# Side-chain substitutions in a minibinder against a peroxiredoxin

## The starting design

The starting design was a 90-residue minibinder directed at a thioredoxin-dependent peroxiredoxin. Binding was never measured: all structures and outcomes below are computational predictions.

Target: MKNTQETIALPDFDVALVKNDIQSSVNLSTLIQDSGRGLVLYFYPKDNTQGCSVQAVDFSHLKEQFENKGYQIIGVSRDGVKSHQSFITKKSLDIPLISDPDEKLCQYFDVIKEKMMYGKTHLGVVRSTFVFDNSGQMTASYRNVKAKEHAEKLLETL

Starting binder: DEALLRRLVRRLAFAVAMDDRDEARAVYRELKAAFGDALSLSIANEPAPDAASGEPESRFHVRAEVRKGSSDDRLIVDYYLTYEDFVAHQ

The two are predicted to dock like this:
Amino acid sequence: MKNTQETIALPDFDVALVKNDIQSSVNLSTLIQDSGRGLVLYFYPKDNTQGCSVQAVDFSHLKEQFENKGYQIIGVSRDGVKSHQSFITKKSLDIPLISDPDEKLCQYFDVIKEKMMYGKTHLGVVRSTFVFDNSGQMTASYRNVKAKEHAEKLLETL
Amino acid sequence: DEALLRRLVRRLAFAVAMDDRDEARAVYRELKAAFGDALSLSIANEPAPDAASGEPESRFHVRAEVRKGSSDDRLIVDYYLTYEDFVAHQ
């Protein structure tokens, strides 16, 4: 469900960005300022799972269309850098991924919640997307999204 | 009976794997309506066989057990879903 009332400032701390086989430490506000592009920042539970693979491939296939509308795309999960490098290679992803194994970014955006899985609960990353304009201001948030068709539907709103 | 269970388990696996909460709830209601208290479900992500590269692929596993009558006999359905299976059916 799209929310235009939620506002979260981009964090002051650096994050571990994996692009192709290169890891770097980046500040997301600086990334927006330097590129002059907005940001689609999406959170997913785990590399190399069915929904997460579908979502990442969808965003990657639509990358050029997002860029034509002035947005770059970055995915976030709690997986390590090596996992992201493998995921990018195996799925031929054209988008970078943030490695957040300490949950610092996930906690900042409040995407760790109890998940019910038929008779058992556990904490996990809730599939969520946050949209920032080229000034670094959040313009929309989507929490509890389904993996299928989300990238396509999001693109239609921009 | 078994065919119905297999169809509903497949729908459940796809819905849960994609975080489609509305569809998952709808399928669960159909399962409960058809099988009631005799139904037992378990759902998990598992390491997939033949994961040869660095990070192993996972598969989504749904197991349904339905107790038949007053005996210990059970109808058991196991359904496995990988990314490759999903892409092949799209």
């Amino acid at each position: 469900m799209k929310n235009t009332q939620e506002t979260i400032a981009l964090p002051d701390f650096d994050v571990a960005l994996v692009k192709n086989d290169i890891q770097s430490s980046v500040n997301l506000s600086t990334l927006i300022q330097d590129s002059g592009r907005g940001l689609v920042l999406y959170f997913y539970p785990k590399d190399n799972t069915q929904g997460c693979s579908v979502q990442a491939v969808d965003f990657s296939h639509l990358k050029e269309q997002f860029e034509n509308k002035g947005y770059q795309i970055i995915g976030v999960s709690r997986d390590g850098v090596k996992s992201h490098q493998s995921f990018i290679t195996k799925k031929s992803l054209d988008i970078p991924l943030i490695s957040d194994p300490d949950e610092k970014l996930c906690q900042y955006f409040d995407v760790i919640k109890e998940k019910m899985m038929y008779g058992k609960t556990h904490l996990g990353v809730v599939r969520s997307t946050f949209v920032f304009d080229n000034s670094g201001q959040m313009t929309a948030s989507y929490r509890n999204v389904k993996a299928k068709e989300h990238a396509e539907k999001l693109l239609e709103t921009l | 009976d078994e065919a119905l269970l297999r169809r509903l388990v497949r729908r459940l696996a796809f819905a849960v794997a994609m975080d489609d909460r509305d569809e998952a709830r709808a399928v669960y209601r159909e399962l409960k309506a058809a099988f009631g208290d005799a139904l037992s479900l378990s759902i998990a992500n598992e390491p997939a066989p033949d994961a040869a590269s660095g990070e192993p692929e996972s598969r989504f596993h749904v197991r349904a057990e339905v107790r038949k009558g007053s005996s210990d006999d059970r109808l058991i359905v196991d359904y496995y879903l990988t990314y490759e299976d999903f892409v092949a059916h799209q």

Binder residues Leu12, Val16, Tyr28 and Ile43 gathered around the target's Tyr118. Binder Met18, at the end of the first helix, lay against target Gln50, Gly51 and Val54 and made a backbone hydrogen bond with Ala147. The adjoining Asp19 and Asp20 formed salt bridges with the target's Arg127 and Lys146, respectively. Elsewhere, binder Glu57 paired with target Lys90 and Lys91, while Tyr83 and Phe86 of the third helix covered target Val54.

## Around target Gln50, Lys90 and Tyr118

The first variant, with phenylalanine in place of binder Arg59, was a large predicted setback. This arginine, on the second strand, had only grazed target Gln50, yet the variant could not be placed on the target with confidence. So slight a contact did not explain the result.

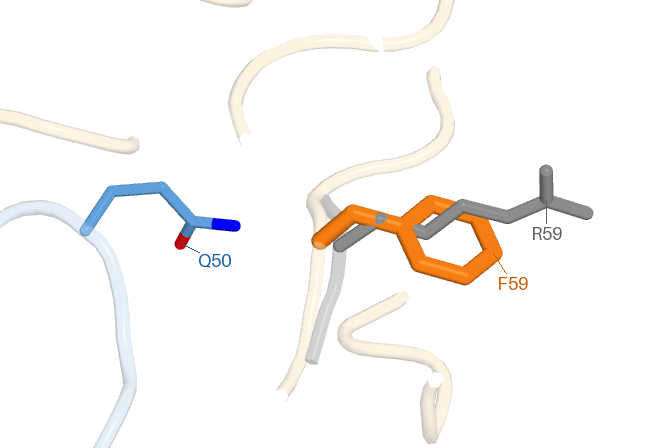
Phenylalanine in place of Arg59 near target Gln50, overlaid on the earlier pose; in close-ups the old side chain is gray, the new one orange and target residues blue. Throughout, dashed lines are the polar contacts of just the one model drawn; the text follows the consensus of the predictions, so the two can differ.

Glutamine in place of Ala17, in the binder's first helix, neither raised nor lowered predicted affinity relative to the best design so far. Alanine had made a backbone hydrogen bond with target Gly51; glutamine instead lay against Gln50 and hydrogen-bonded to its backbone. Binder Met18 lost its packing on target Gln50, Gly51 and Val54, so gains and losses may have cancelled.

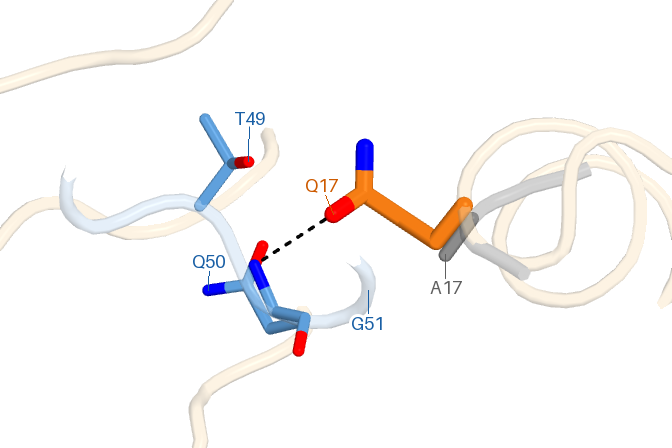
Glutamine in place of Ala17, with target Thr49, Gln50 and Gly51.

With glutamine in place of binder Glu55, modelled binding held. This loop residue still rested on target Ser83, now hydrogen-bonding to it and making a backbone hydrogen bond with Lys90. The glutamate had formed no salt bridge, which may be why its charge was dispensable.

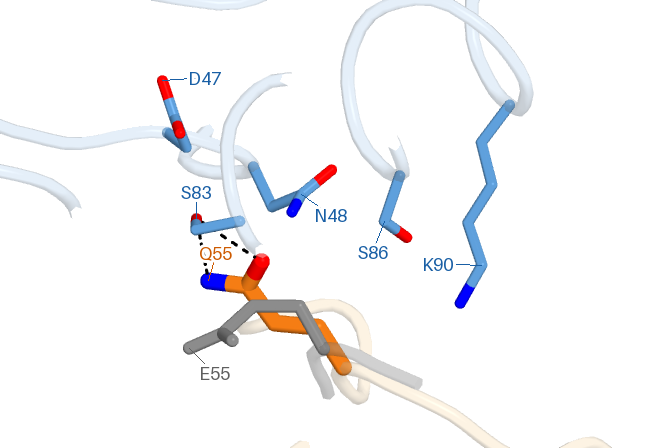
Glutamine in place of Glu55, with target Asn48, Ser83 and Lys90.

Tyrosine in place of Leu12, in the binder's first helix, was predicted to be a neutral change. Leucine had packed against target Tyr118, whereas the larger ring only brushed Met117 and Tyr118. Binder Met18 again left target Gln50, Gly51 and Val54, with no evident cost.

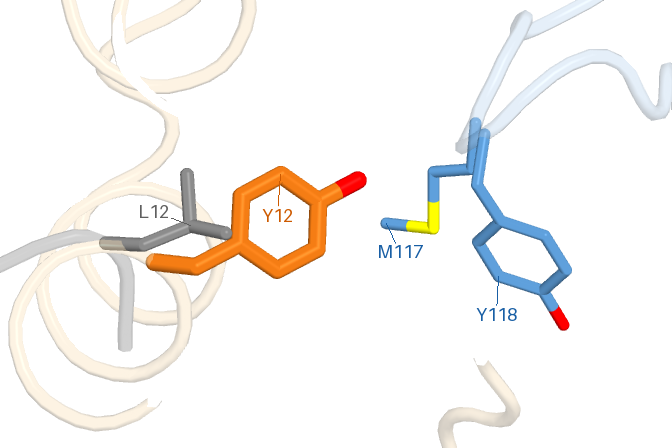
Tyrosine in place of Leu12, with target Met117 and Tyr118.

## The binder's acidic loops

Isoleucine in place of binder Asp19 sharply lowered predicted affinity. The aspartate's salt bridge with target Arg127 was beyond the reach of a hydrocarbon side chain, and no reliable binding arrangement emerged. The arginine probably needed a well-placed acidic partner.

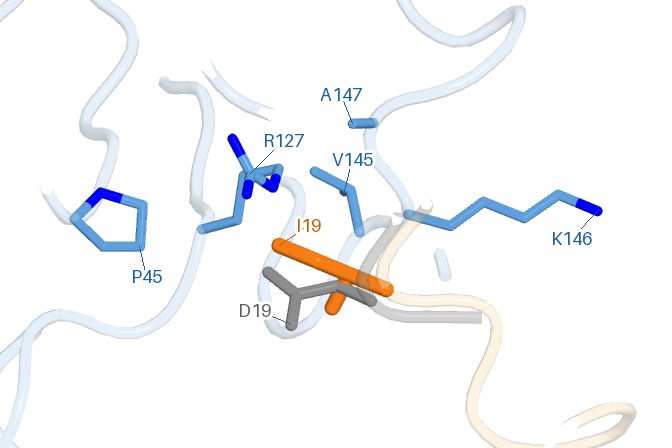
Isoleucine in place of Asp19, overlaid on the earlier pose, with target Pro45, Arg127 and Lys146.

With lysine in place of binder Glu57, computed binding worsened greatly, and the complex could no longer be modelled confidently. The glutamate had formed salt bridges with target Lys90 and Lys91. Reversing its charge presumably turned that attraction into repulsion.

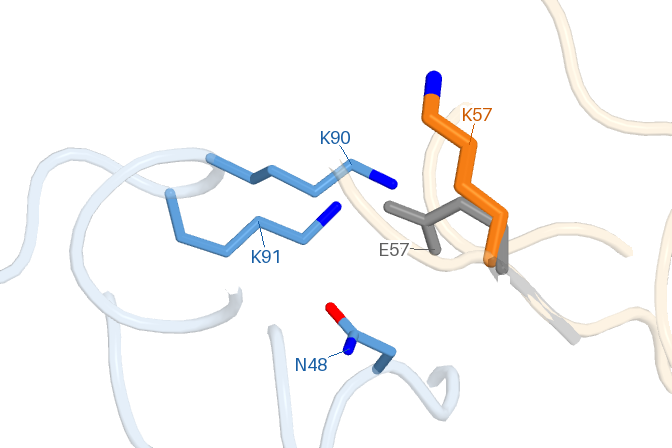
Lysine in place of Glu57, overlaid on the earlier pose, with target Asn48, Lys90 and Lys91.

Asparagine in place of binder Asp19 was a severe predicted setback, leaving the binder's position uncertain. Asparagine has nearly the shape of aspartate but no charge, so size and polarity apparently could not replace the salt bridge with target Arg127. The starting design remained the best design so far.

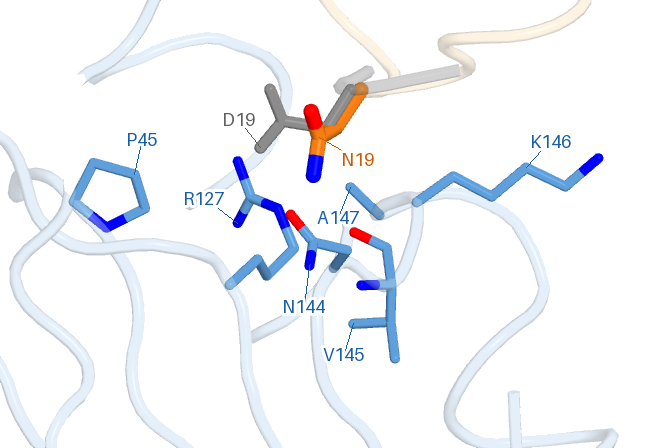
Asparagine in place of Asp19, overlaid on the earlier pose, with target Pro45, Arg127 and Asn144.

## Between target Lys115 and Lys148

Glutamine in place of Arg21, in the binder's second helix, raised predicted affinity and was carried forward. It kept the hydrogen bond to target Asn144 and added packing against Met117. Binder Asp19 gained a salt bridge with target Lys115, Met18 shifted from Gln50 and Gly51 to Lys146, and Phe86 reached Gly51 as Ala17 lost its bond there. Removing a positive charge may have eased the approach to this basic surface.

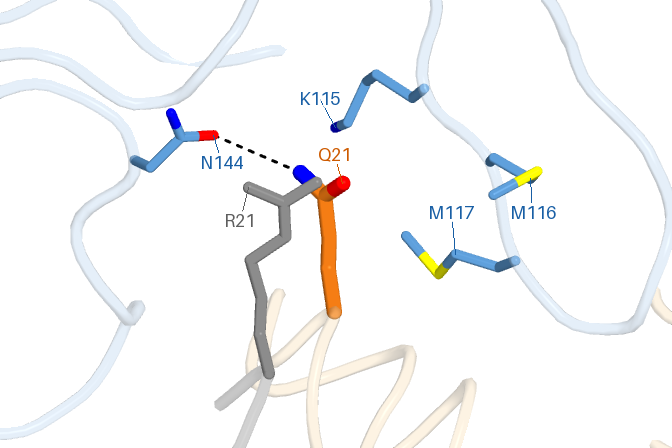
Glutamine in place of Arg21, with target Lys115, Met117 and Asn144.

With leucine in place of binder Met18, modelled binding worsened relative to this new best design. The backbone bond with target Ala147 and the packing on Lys148 survived, but contact with Lys146 did not. Binder Phe86 and Val87 lost their backbone bonds to target Lys148 and Phe86 left Gly51, although Gln90 gained a hydrogen bond to Lys148. A branched side chain may have fitted poorly between the lysines.

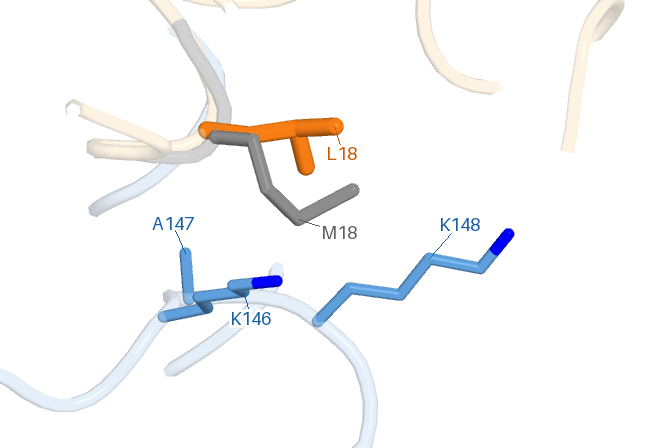
Leucine in place of Met18, with target Lys146, Ala147 and Lys148.

## The Tyr118 patch and the Arg127 region

Glycine in place of Ile43, on the binder's first strand, was a predicted improvement and joined Gln21 in the best design so far. Position 43 now scarcely reached target Tyr118, but binder Leu41 took up packing against the ring, and Glu55 gained a backbone hydrogen bond with target Lys90. Deleting the side chain may have let the tyrosine settle more comfortably.

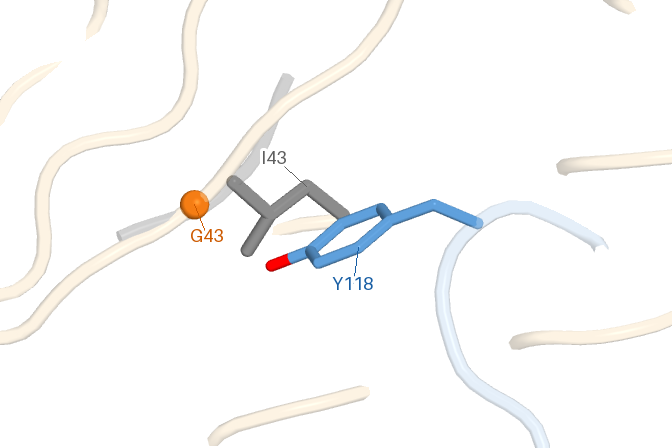
Glycine in place of Ile43, with target Tyr118.

Glutamate in place of binder Asp19 lowered computed affinity by a wide margin. It kept the salt bridge with target Lys115 and still lay against Arg127, but no longer formed a salt bridge with the arginine. Together with the isoleucine and asparagine variants, this suggested that both charge and length mattered: one extra methylene apparently misplaced the carboxylate.

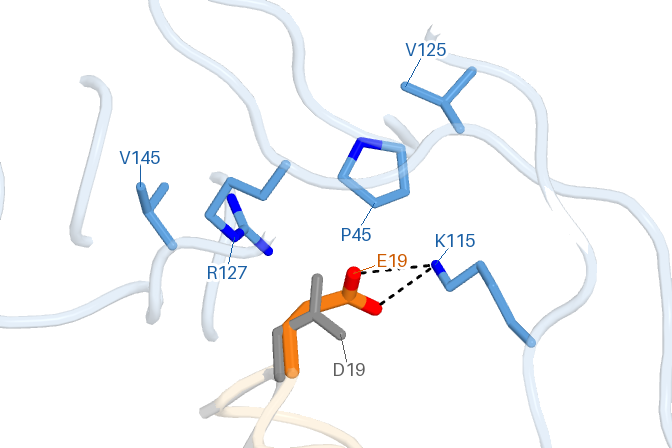
Glutamate in place of Asp19, with target Pro45, Lys115 and Arg127.

With tyrosine in place of binder Met18, predicted binding worsened. The backbone bond with target Ala147 and the contact with Lys148 remained, but packing against Lys146 and Ala147 disappeared. Like leucine, the rigid ring seemed unable to follow both lysines as flexible methionine had.

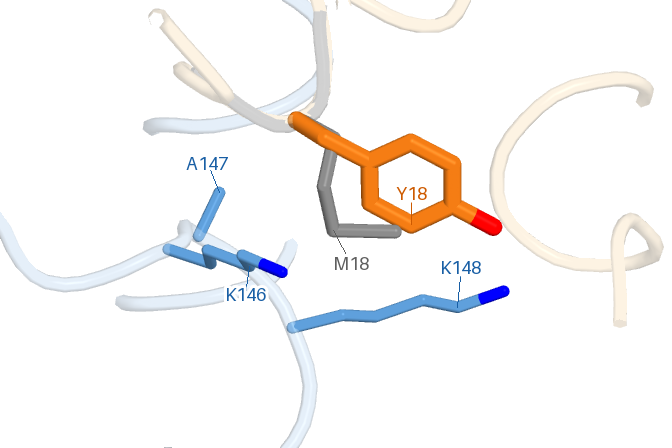
Tyrosine in place of Met18, with target Lys146, Ala147 and Lys148.

Leucine in place of Phe60, on the binder's second strand, was a predicted improvement and was retained alongside Gln21 and Gly43. Phenylalanine had pressed against target Tyr118, while leucine only skimmed it and Gln50. Binder Val16 and Val62 now packed on the tyrosine, and Asn45 gained a hydrogen bond to target Gln50. As at position 43, less bulk apparently allowed neighbouring residues to close in.

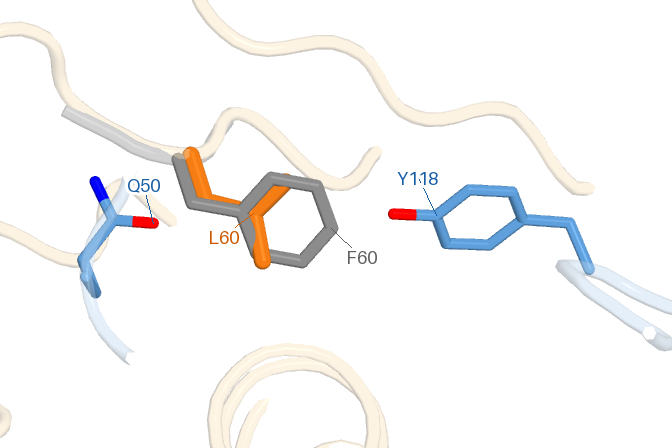
Leucine in place of Phe60, with target Gln50 and Tyr118.

## Binder positions 27 and 44

Alanine in place of Val27, in the binder's second helix, neither raised nor lowered predicted affinity and was not kept. Neither side chain made lasting contact with the target. Binder Glu57 lost its salt bridge with target Lys91, suggesting that this particular pairing was not essential.

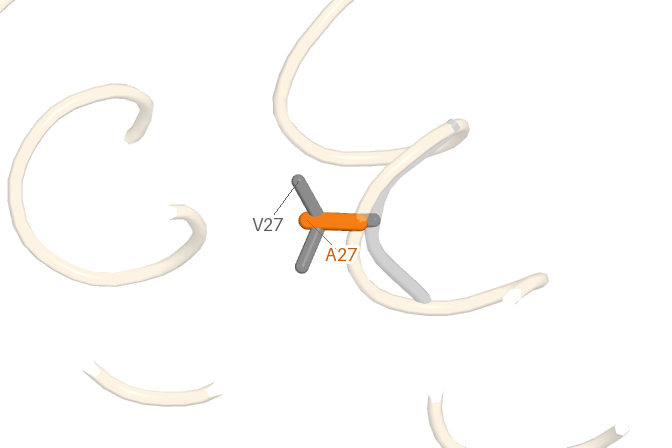
Alanine in place of Val27, with no target residue close enough to be drawn.

With valine in place of binder Ala44, modelled binding held, and alanine stayed. This first-strand residue had been at the very edge of target Tyr118, and valine made no consistent contact. Although valine generally suits strands, it offered no evident benefit here.

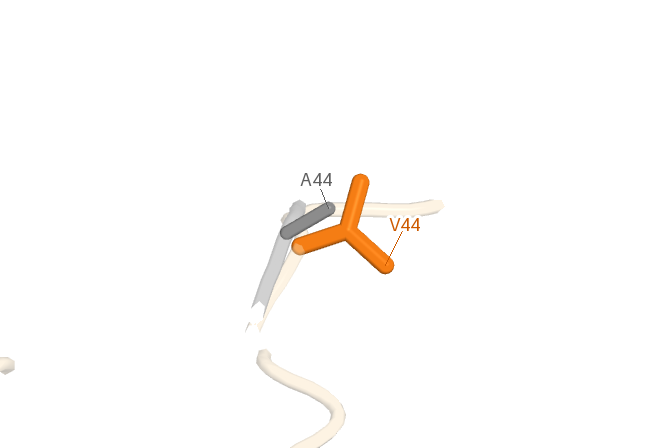
Valine in place of Ala44, with no target residue close enough to be drawn.

## The binder's first and second helices

Glutamine in place of binder Met18 was a neutral change in the predictions and was not adopted. It preserved the packing on target Lys146 and Lys148 and the backbone bond with Ala147, adding hydrogen bonds to the backbone of Ala147 and Lys148. Unlike leucine and tyrosine, it stayed in touch with Lys146, suggesting that a long, flexible shape mattered more than hydrophobicity.

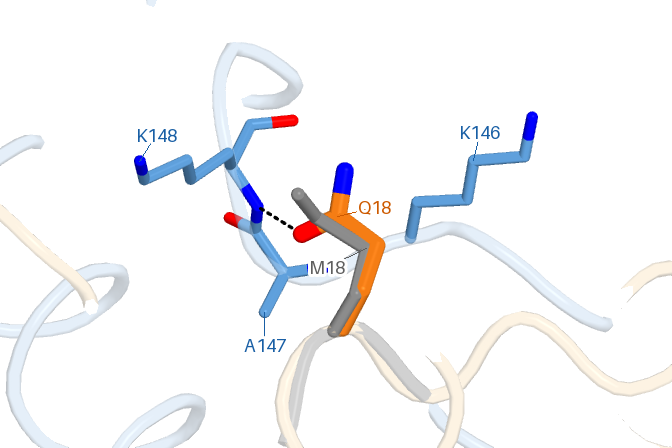
Glutamine in place of Met18, with target Lys146, Ala147 and Lys148.

Valine in place of binder Leu12 left predicted affinity about level, and leucine was retained. The smaller side chain still packed against target Tyr118. Since tyrosine had also been tolerated, this position appeared undemanding about size.

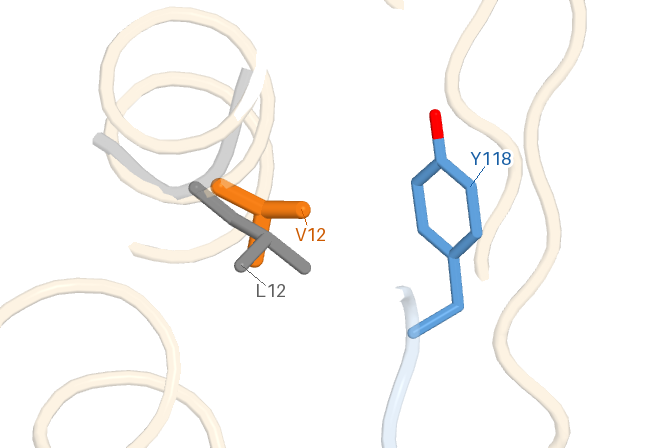
Valine in place of Leu12, with target Tyr118.

With glycine in place of Arg25, in the binder's second helix, computed binding held, and the substitution was not carried forward. The arginine's packing against target Met116 vanished, implying that it had contributed little.

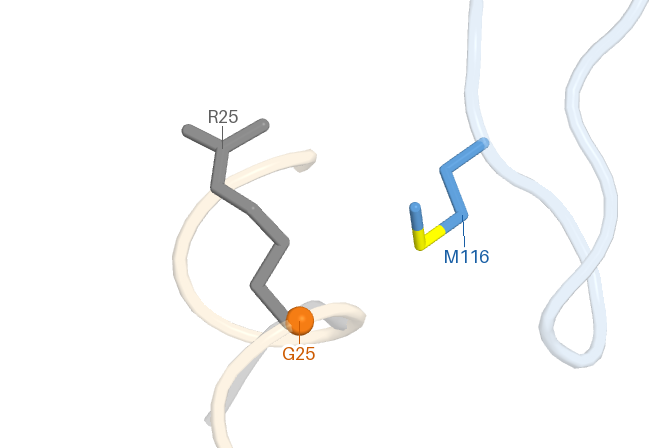
Glycine in place of Arg25, with target Met116.

## What the target favors

The best design overall carried glutamine in place of Arg21, glycine in place of Ile43 and leucine in place of Phe60. It was predicted to bind far better than the starting design, with a confidently modelled interface in which binder Gln21 now lay against target Lys115 and hydrogen-bonded to the backbone of Met116.

Final binder: DEALLRRLVRRLAFAVAMDDQDEARAVYRELKAAFGDALSLSGANEPAPDAASGEPESRLHVRAEVRKGSSDDRLIVDYYLTYEDFVAHQ

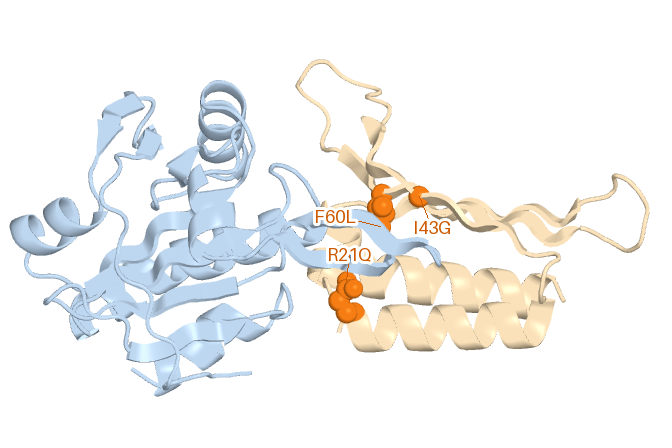
The final complex, with the target pale blue, the binder pale orange and side chains that differ from the start as orange spheres.

The predictions favored careful charge matching to this basic surface. Binder position 19 needed aspartate opposite target Arg127 and Lys115; even asparagine and glutamate fared much worse. Glutamate was strongly preferred to lysine at binder position 57, near target Lys90 and Lys91, and glutamine to arginine at position 21. Binder position 18 suited a slender, flexible methionine or glutamine spanning target Lys146 and Lys148.

Around target Tyr118, the predictions favored an uncrowded hydrophobic surround. Small residues at binder positions 43 and 60, glycine and leucine, accompanied packing by Leu12, Val16, Tyr28, Leu41 and Val62. The binder's Tyr83 and Phe86 over target Val54, Asp20 against Lys146, and Ser58 and Leu81 bonded to Gln50 also carried the modelled interface, although alternatives there were untested.

On these predictions, a design should avoid replacing Asp19, placing positive charge at position 57, putting leucine or tyrosine at 18 or phenylalanine at 59, and crowding the target's Tyr118 from positions 43 and 60.